# Walking a nanobody across a helical target, one mutation at a time

The target is a DUF6124 family protein from *Pseudomonas*.

Target sequence: MYLPRQKNSSVRAGLSTEEALSNACEMLESAAVSAYDCTEYLEGSSRKQVMAVVQLFEMAQLLVEAALHRECPAA

Starting nanobody: EVQLVESGGGLVQAGESLRLSCAASGSSFRAFYMGWYRQPPGKQREGVAAIQRRGSTQYAESVKGRFAISKANAKNTVYLQMNSLRPEDTAVYYCKVFQNGVEYWGQGTQVTVSS

The two are predicted to dock like this:
Amino acid sequence: MYLPRQKNSSVRAGLSTEEALSNACEMLESAAVSAYDCTEYLEGSSRKQVMAVVQLFEMAQLLVEAALHRECPAA
Amino acid sequence: EVQLVESGGGLVQAGESLRLSCAASGSSFRAFYMGWYRQPPGKQREGVAAIQRRGSTQYAESVKGRFAISKANAKNTVYLQMNSLRPEDTAVYYCKVFQNGVEYWGQGTQVTVSS
């Protein structure tokens, strides 16, 4: 008797999925903060371009948070 | 559309404390960045404190250890606890929220610290 997929499933894969999403969320926030801080030194179209990048990071963070919520509703 | 209302300003003596509130109304509050700025009399607006969506905070060096930013997501509110106030903290305090690619500003609340 063996638990082929269960052994690999107990591989902490669920743990790994939650950790990966949480880490991605932190990375996205850090990138967005860095980019947003740069807008303080920008004007005109350059500022608008970087603001659009920050918005993409913001949206990506929200998508990752939604995935995290489905994976771990309590947290 | 997010509308911001600051409150909690006033006149206090040096060494006292104040707590500012910034309540967001309108759409669901999902701010990526929430921060407090201040404009001292006759000077340019400067950043004071910020809190990120996941709770990380940043402070201007001049207020570090005396001011604390926090938020209550369920109440759509960000706070600034200002302790050990000094006359140089006198300014109009504004909150800023960045959400969905848009910067929103409150109208400001006056803080005056007398010696």

Every structure and every outcome described here is computed by a model; nothing has been measured in a laboratory.

## Q99L

The first mutation is Q to L at position 99, counting sequentially along the nanobody chain. Q99 sits in CDR3, where it makes only slight contact with the target's E58. The starting design serves as the incumbent, the best design so far, against which each mutant is compared.

Predicted binding is about unchanged, so the incumbent stays. L99 also makes only glancing contact with target E58. A side chain with so little to do at the interface probably has little to lose when its polarity changes.

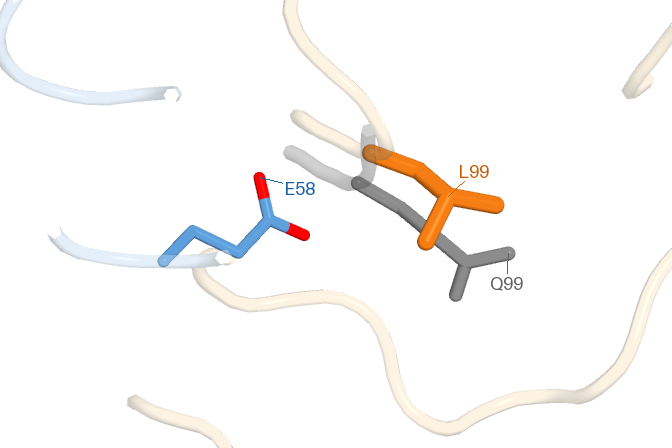
Close-up of Q99L, with the old side chain in gray, the new one in orange and target residue E58 in blue. In every panel, a dashed line is a polar contact in that particular model; a bond that most other predictions lack is treated as absent in the text.

## F32Y and R53Y

This mutant carries two mutations: F to Y at position 32 in CDR1, and R to Y at position 53 in CDR2. In the incumbent, F32 lies against the target's A32, V33, V54 and E58. R53 forms a salt bridge with target E65, and its backbone hydrogen-bonds to target E29.

The mutant is less likely to bind, by the model, and is set aside. Neither tyrosine is placed reliably enough to describe new contacts. Losing the positive charge of R53 near E65 may contribute, but F32 changes at the same time, so the blame cannot be divided.

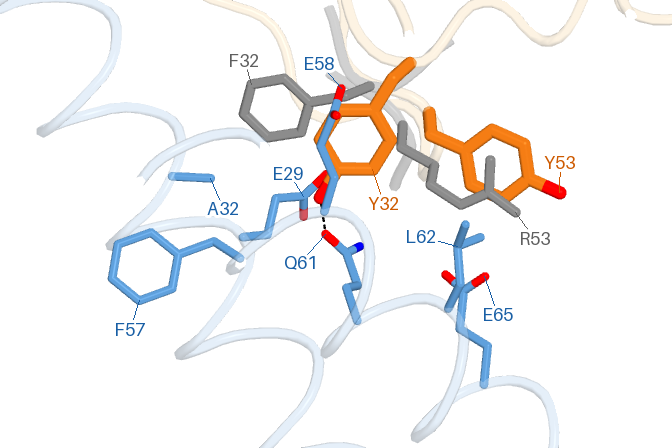
Close-up of F32Y and R53Y, with target residues E29, A32, F57, E58, Q61, L62 and E65.

## R30S

Here R becomes S at position 30 in CDR1. R30 lies at the edge of the incumbent's interface, lightly touching the target's E58 and L62.

The mutant ranks about level with the incumbent, which is kept. S30 keeps a light contact with target E58 and loses the one with L62. In this pose the arginine forms no salt bridge, which probably explains why removing its charge costs little.

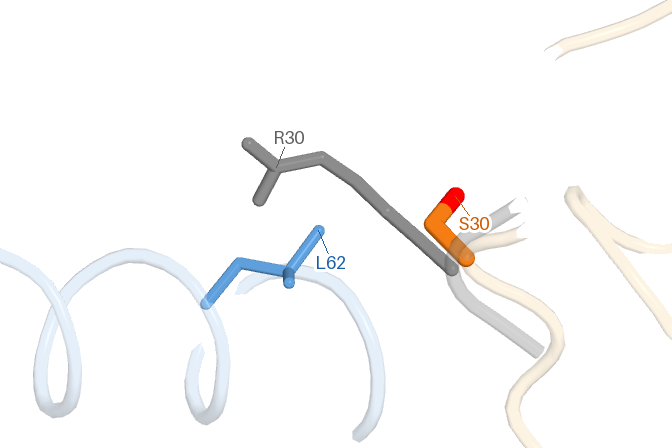
Close-up of R30S, with target residue L62.

## Y33F and R54M

Two mutations come together again: Y to F at position 33 in CDR1, and R to M at position 54 in CDR2. Y33 rests against the target's Y36. R54 contacts target C25 and E29, pairs its charge with target E26, and hydrogen-bonds to E29 through its backbone.

By the model, the double mutant is about as likely to bind as the incumbent, and it is not carried forward. F33 still rests against target Y36. M54 lies against target C25, E26 and E29 and keeps the backbone hydrogen bond, though the salt bridge is gone. Nearby, R53 loses its own backbone hydrogen bond to E29. Preserved packing may offset the lost charge pair, but the pair of mutations does not show what each contributes.

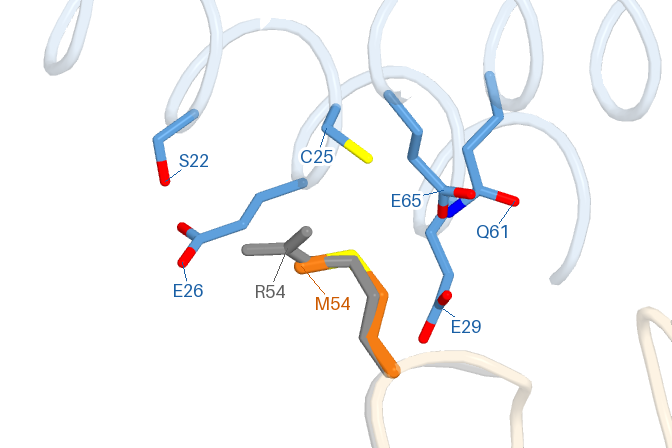
Close-up of R54M, with target residues S22, C25, E26, E29, Q61 and E65.

## N100H

The mutation is N to H at position 100 in CDR3. The contact that N100 makes comes from its backbone, which hydrogen-bonds to the target's E58; the neighboring G101 does the same.

Predicted binding barely moves, and the incumbent remains in place. The backbone of H100 now hydrogen-bonds to target Q55 instead, while G101 loses its bond to E58. One polar side chain has replaced another without gaining a contact of its own, which is consistent with the flat result.

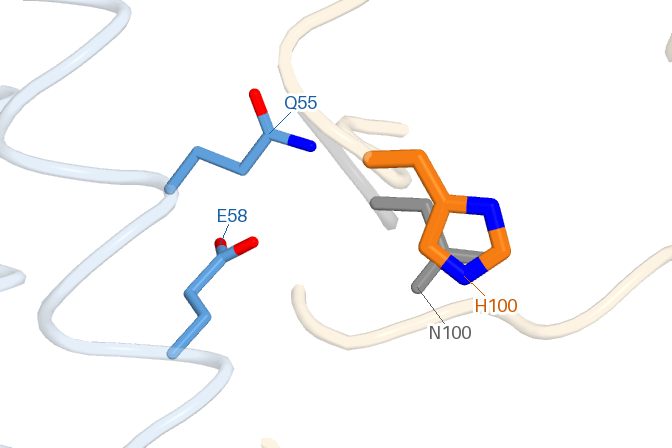
Close-up of N100H, with target residues Q55 and E58.

## F98E

At position 98 in CDR3, F becomes E. The aromatic F98 lies against the target's Y36, M51 and V54, so this mutation puts a negative charge where a greasy ring had been.

The mutant ranks higher than the incumbent and replaces it. E98 keeps its contact with target Y36 but gives up M51 and V54, and it sits near the like-charged E58. Elsewhere, the nanobody's framework residue Y37 gains a hydrogen bond to target E40, and R53 loses its backbone bond to E29. These contacts do not clearly explain the gain: the new side chain itself seems to trade good packing for an awkward neighbor.

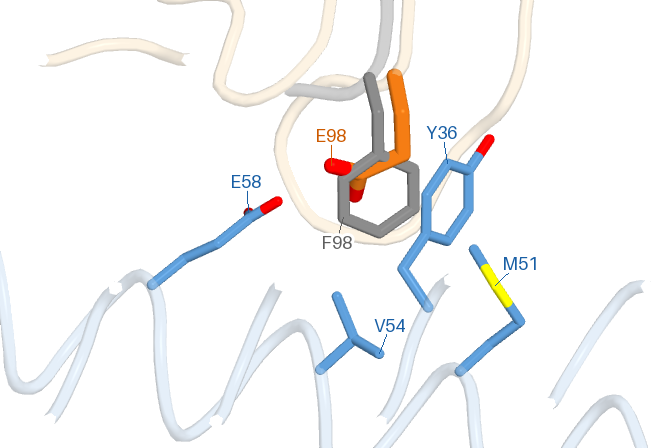
Close-up of F98E, with target residues Y36, M51, V54 and E58.

## Q52R

With E98 now in the incumbent, the next mutation is Q to R at position 52 in CDR2. Q52 is polar but uncharged, and lies against the target's E29 and V33.

Predicted binding improves, and R52 is carried forward. The arginine keeps its contact with target V33, leaves E29, and forms a salt bridge with target D37. The nanobody's Q58 also gains a hydrogen bond to D37, and F32 now reaches target Q61. The likely reason for the gain is charge: a positive side chain now meets an acidic residue that Q52 did not engage.

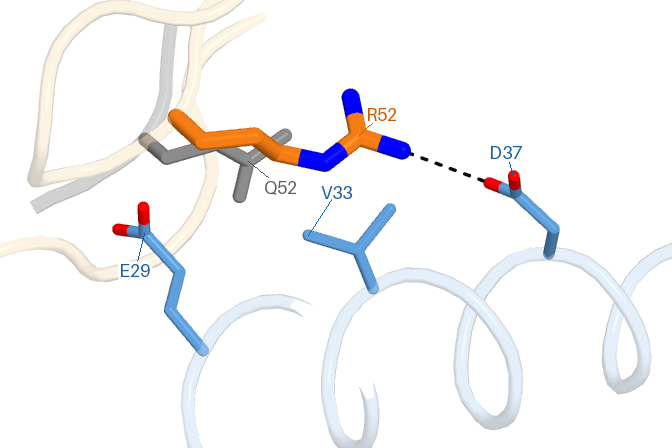
Close-up of Q52R, with target residues E29, V33 and D37.

## E103G

This mutation takes E to G at position 103 in CDR3. E103 hydrogen-bonds to the target's Y36, lies against Y36 and M51, and forms a salt bridge with R47, also on the target.

The mutant is far less likely to bind, by the model, and the incumbent is unchanged. No reliable placement emerges for G103. Glycine has no side chain with which to replace any of those contacts, and the loss of the negative charge facing R47 is probably a large part of the cost.

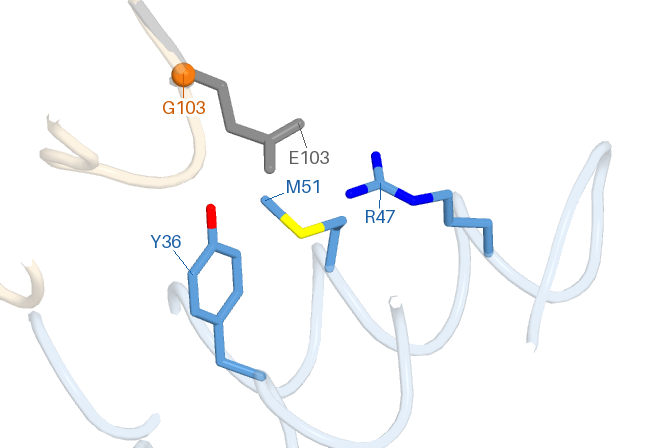
Close-up of E103G, the variant laid onto the earlier design's pose, with target residues Y36, R47 and M51.

## E98K

Position 98 is changed again, this time from E to K, which reverses the charge. In the incumbent, E98 contacts the target's Y36 and lies close to the negatively charged E58.

The mutant ranks far lower and is dropped. The model gives no dependable position for K98. On charge alone, lysine might have been expected to suit a site near E58, so that simple argument fails here, and the contacts offer no better one.

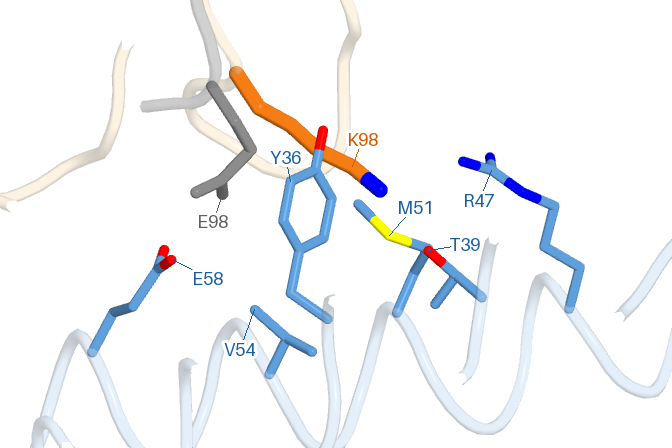
Close-up of E98K, the variant laid onto the earlier design's pose, with target residues Y36, T39, R47, M51, V54 and E58.

## E98W

The same residue, E98, now becomes W, a large aromatic side chain. What is at stake is the same: the contact with target Y36, and the close approach to target E58.

Predicted binding is greatly reduced, and E98 stays. W98 has no trustworthy placement either. Its bulk may be hard to fit, but size cannot be the whole story at this position, since the slimmer lysine also fares very badly.

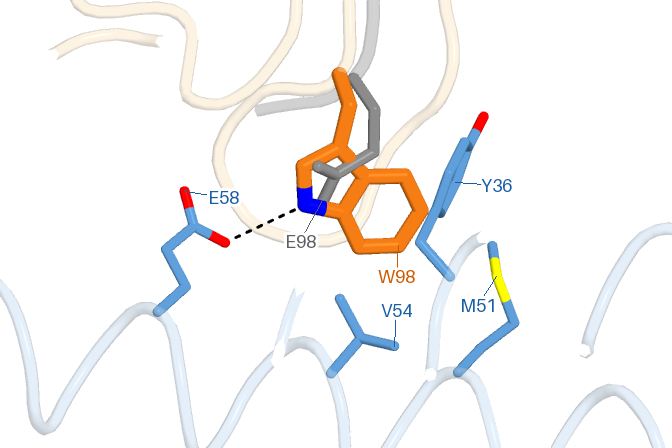
Close-up of E98W, with target residues Y36, M51, V54 and E58.

## N100L

At position 100, N now becomes L, exchanging a polar side chain for a greasy one. In the incumbent, N100 still relies on its backbone hydrogen bond to the target's E58.

The mutant is more likely to bind, by the model, and becomes the incumbent. The backbone of L100 hydrogen-bonds to both Q55 and E58 of the target, while its side chain lies against E58 and M59. The nanobody's Q58 loses its hydrogen bond to target D37. The gain plausibly comes from the new hydrophobic contact with M59, something the earlier histidine did not provide.

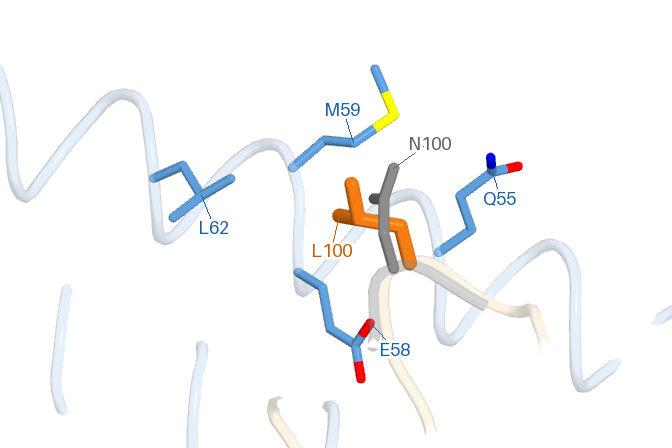
Close-up of N100L, with target residues Q55, E58, M59 and L62.

## Y33V

Y becomes V at position 33 in CDR1. As before, Y33 rests against the target's Y36.

Predicted binding is roughly the same, and the incumbent keeps its tyrosine. V33 also rests against target Y36. This suggests that a modest nonpolar surface is enough here, with no particular need for an aromatic ring.

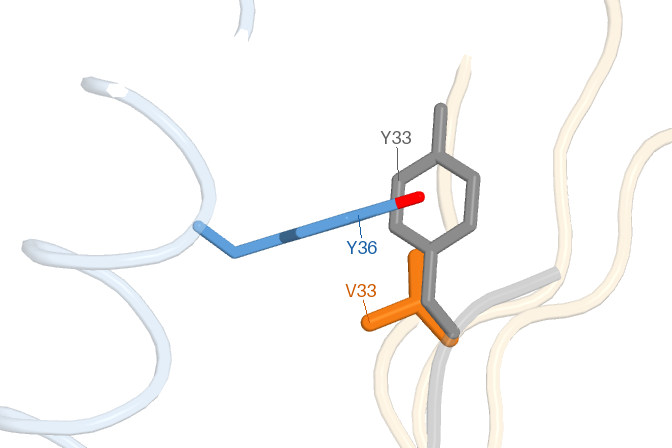
Close-up of Y33V, with target residue Y36.

## K96I

The mutation is K to I at position 96 in CDR3. K96 hydrogen-bonds to the target's Y36 and forms a salt bridge with target E40, although it also sits near the like-charged R47.

The mutant ranks far below the incumbent and goes no further. I96 cannot be placed with confidence. Isoleucine can neither carry a charge nor hydrogen-bond through its side chain, so the loss of the pairing with E40 and the bond to Y36 is the likely cause.

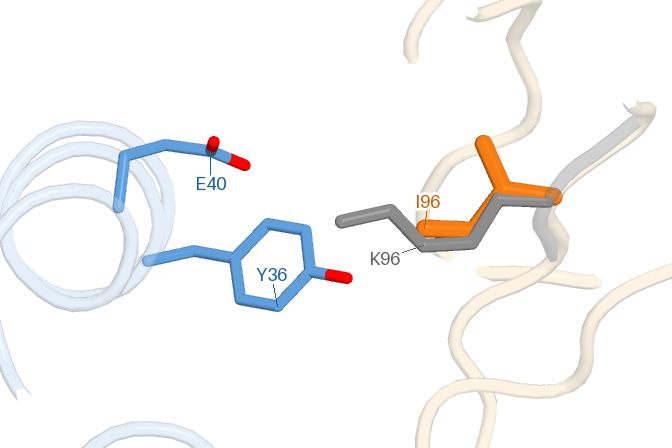
Close-up of K96I, the variant laid onto the earlier design's pose, with target residues Y36 and E40.

## G101L

G becomes L at position 101 in CDR3. The glycine makes light contact with the target's M51, Q55 and E58, and has no side chain of its own.

By the model, this mutant is much less likely to bind, so G101 is retained. The new leucine has no reliable pose. The probable difficulty is size: a bulky side chain has been added where the loop runs close to the target.

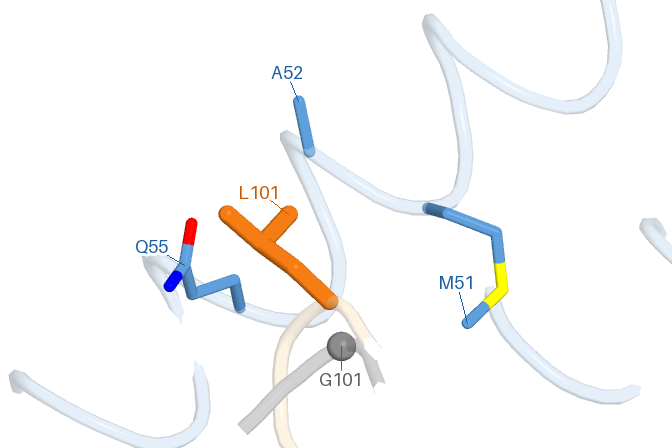
Close-up of G101L, the variant laid onto the earlier design's pose, with target residues M51, A52 and Q55.

## G101D

The same glycine is now changed to D, which is smaller than leucine and negatively charged. The starting contacts are again the light ones with target M51, Q55 and E58.

Predicted binding falls steeply, and the incumbent holds. D101 has no dependable placement. Because a greasy and a charged side chain both do badly, the common problem may be having any sizeable side chain at this point.

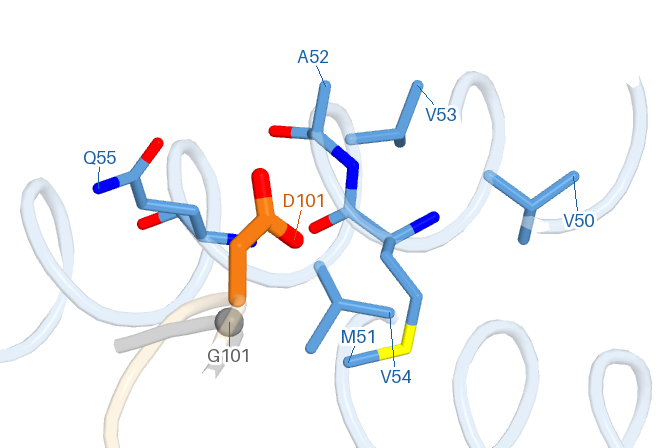
Close-up of G101D, the variant laid onto the earlier design's pose, with target residues V50, M51, A52, V53, V54 and Q55.

## F32L and Y33V

Two neighboring CDR1 mutations are made together: F to L at position 32, and Y to V at position 33. In the incumbent, F32 lies against the target's E58, Q61 and L62, and Y33 against target Y36.

The double mutant ranks higher and becomes the incumbent. L32 now lies against target A32, V33 and E58, while V33 stays on Y36. R30 gains a hydrogen bond to target Q61, contact with L62 and a salt bridge with E65. In exchange, R53 gives up its salt bridge with E65, and L100 its contact with M59. Y33V alone left the prediction about level, so the gain seems to need F32L, whether by itself or with V33; F32L was not tried alone. The smaller leucine may let the loop settle differently.

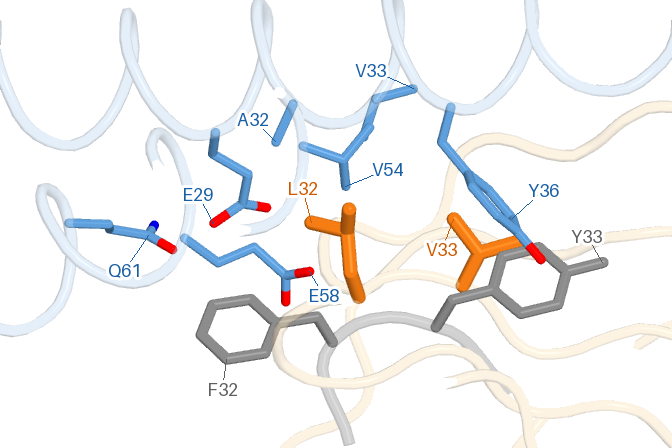
Close-up of F32L and Y33V, with target residues E29, A32, V33, Y36, V54, E58 and Q61.

## The overall best design

The last mutant is the overall best. It carries F32L, Y33V, Q52R, F98E and N100L, and its predicted binding is far better than that of the starting design.

Final nanobody: EVQLVESGGGLVQAGESLRLSCAASGSSFRALVMGWYRQPPGKQREGVAAIRRRGSTQYAESVKGRFAISKANAKNTVYLQMNSLRPEDTAVYYCKVEQLGVEYWGQGTQVTVSS

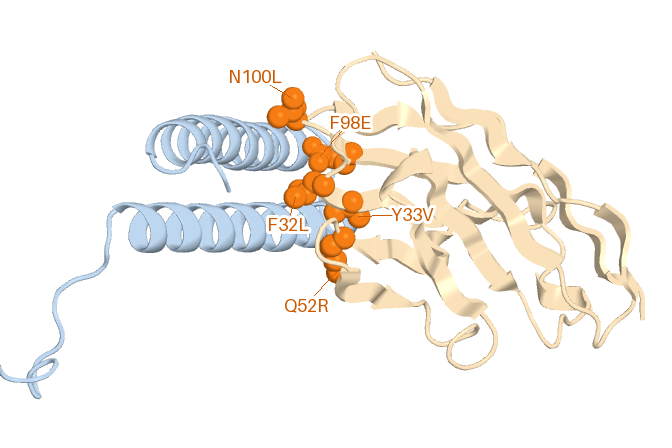
The whole final complex, with the target in pale blue, the binder in pale orange, and the side chains that differ from the start shown as orange spheres.

## What this target wants from a binder

The predictions favor a binder that answers the target's many acidic residues with positive charge. K96 is the clearest case: it faces target Y36 and E40, and isoleucine there is heavily penalized. R52 improves the prediction by reaching target D37. R30, R53 and R54 also meet acidic residues in the final model, but the evidence for them is weaker. Replacing R30 cost little in the starting pose, R54 was changed only alongside Y33, and R53 only alongside F32.

One positive patch on the target needs the opposite. E103 pairs with target R47 and also contacts Y36 and M51, so the predictions favor keeping an acid there and avoiding glycine.

Between the charges, modest greasy side chains do well. Leucine at position 100 is favored over asparagine, while histidine brought no gain. Leucine at 32 appears helpful, with the caveat that it arrived with V33. Position 33 tolerates tyrosine or valine against target Y36, and probably phenylalanine.

Two CDR3 positions call for restraint. G101 is best left as glycine, since both leucine and aspartate are strongly disfavored. At 98, glutamate is preferred over phenylalanine, lysine and tryptophan, but the contacts do not say why, so that preference is best treated as an observation rather than a rule.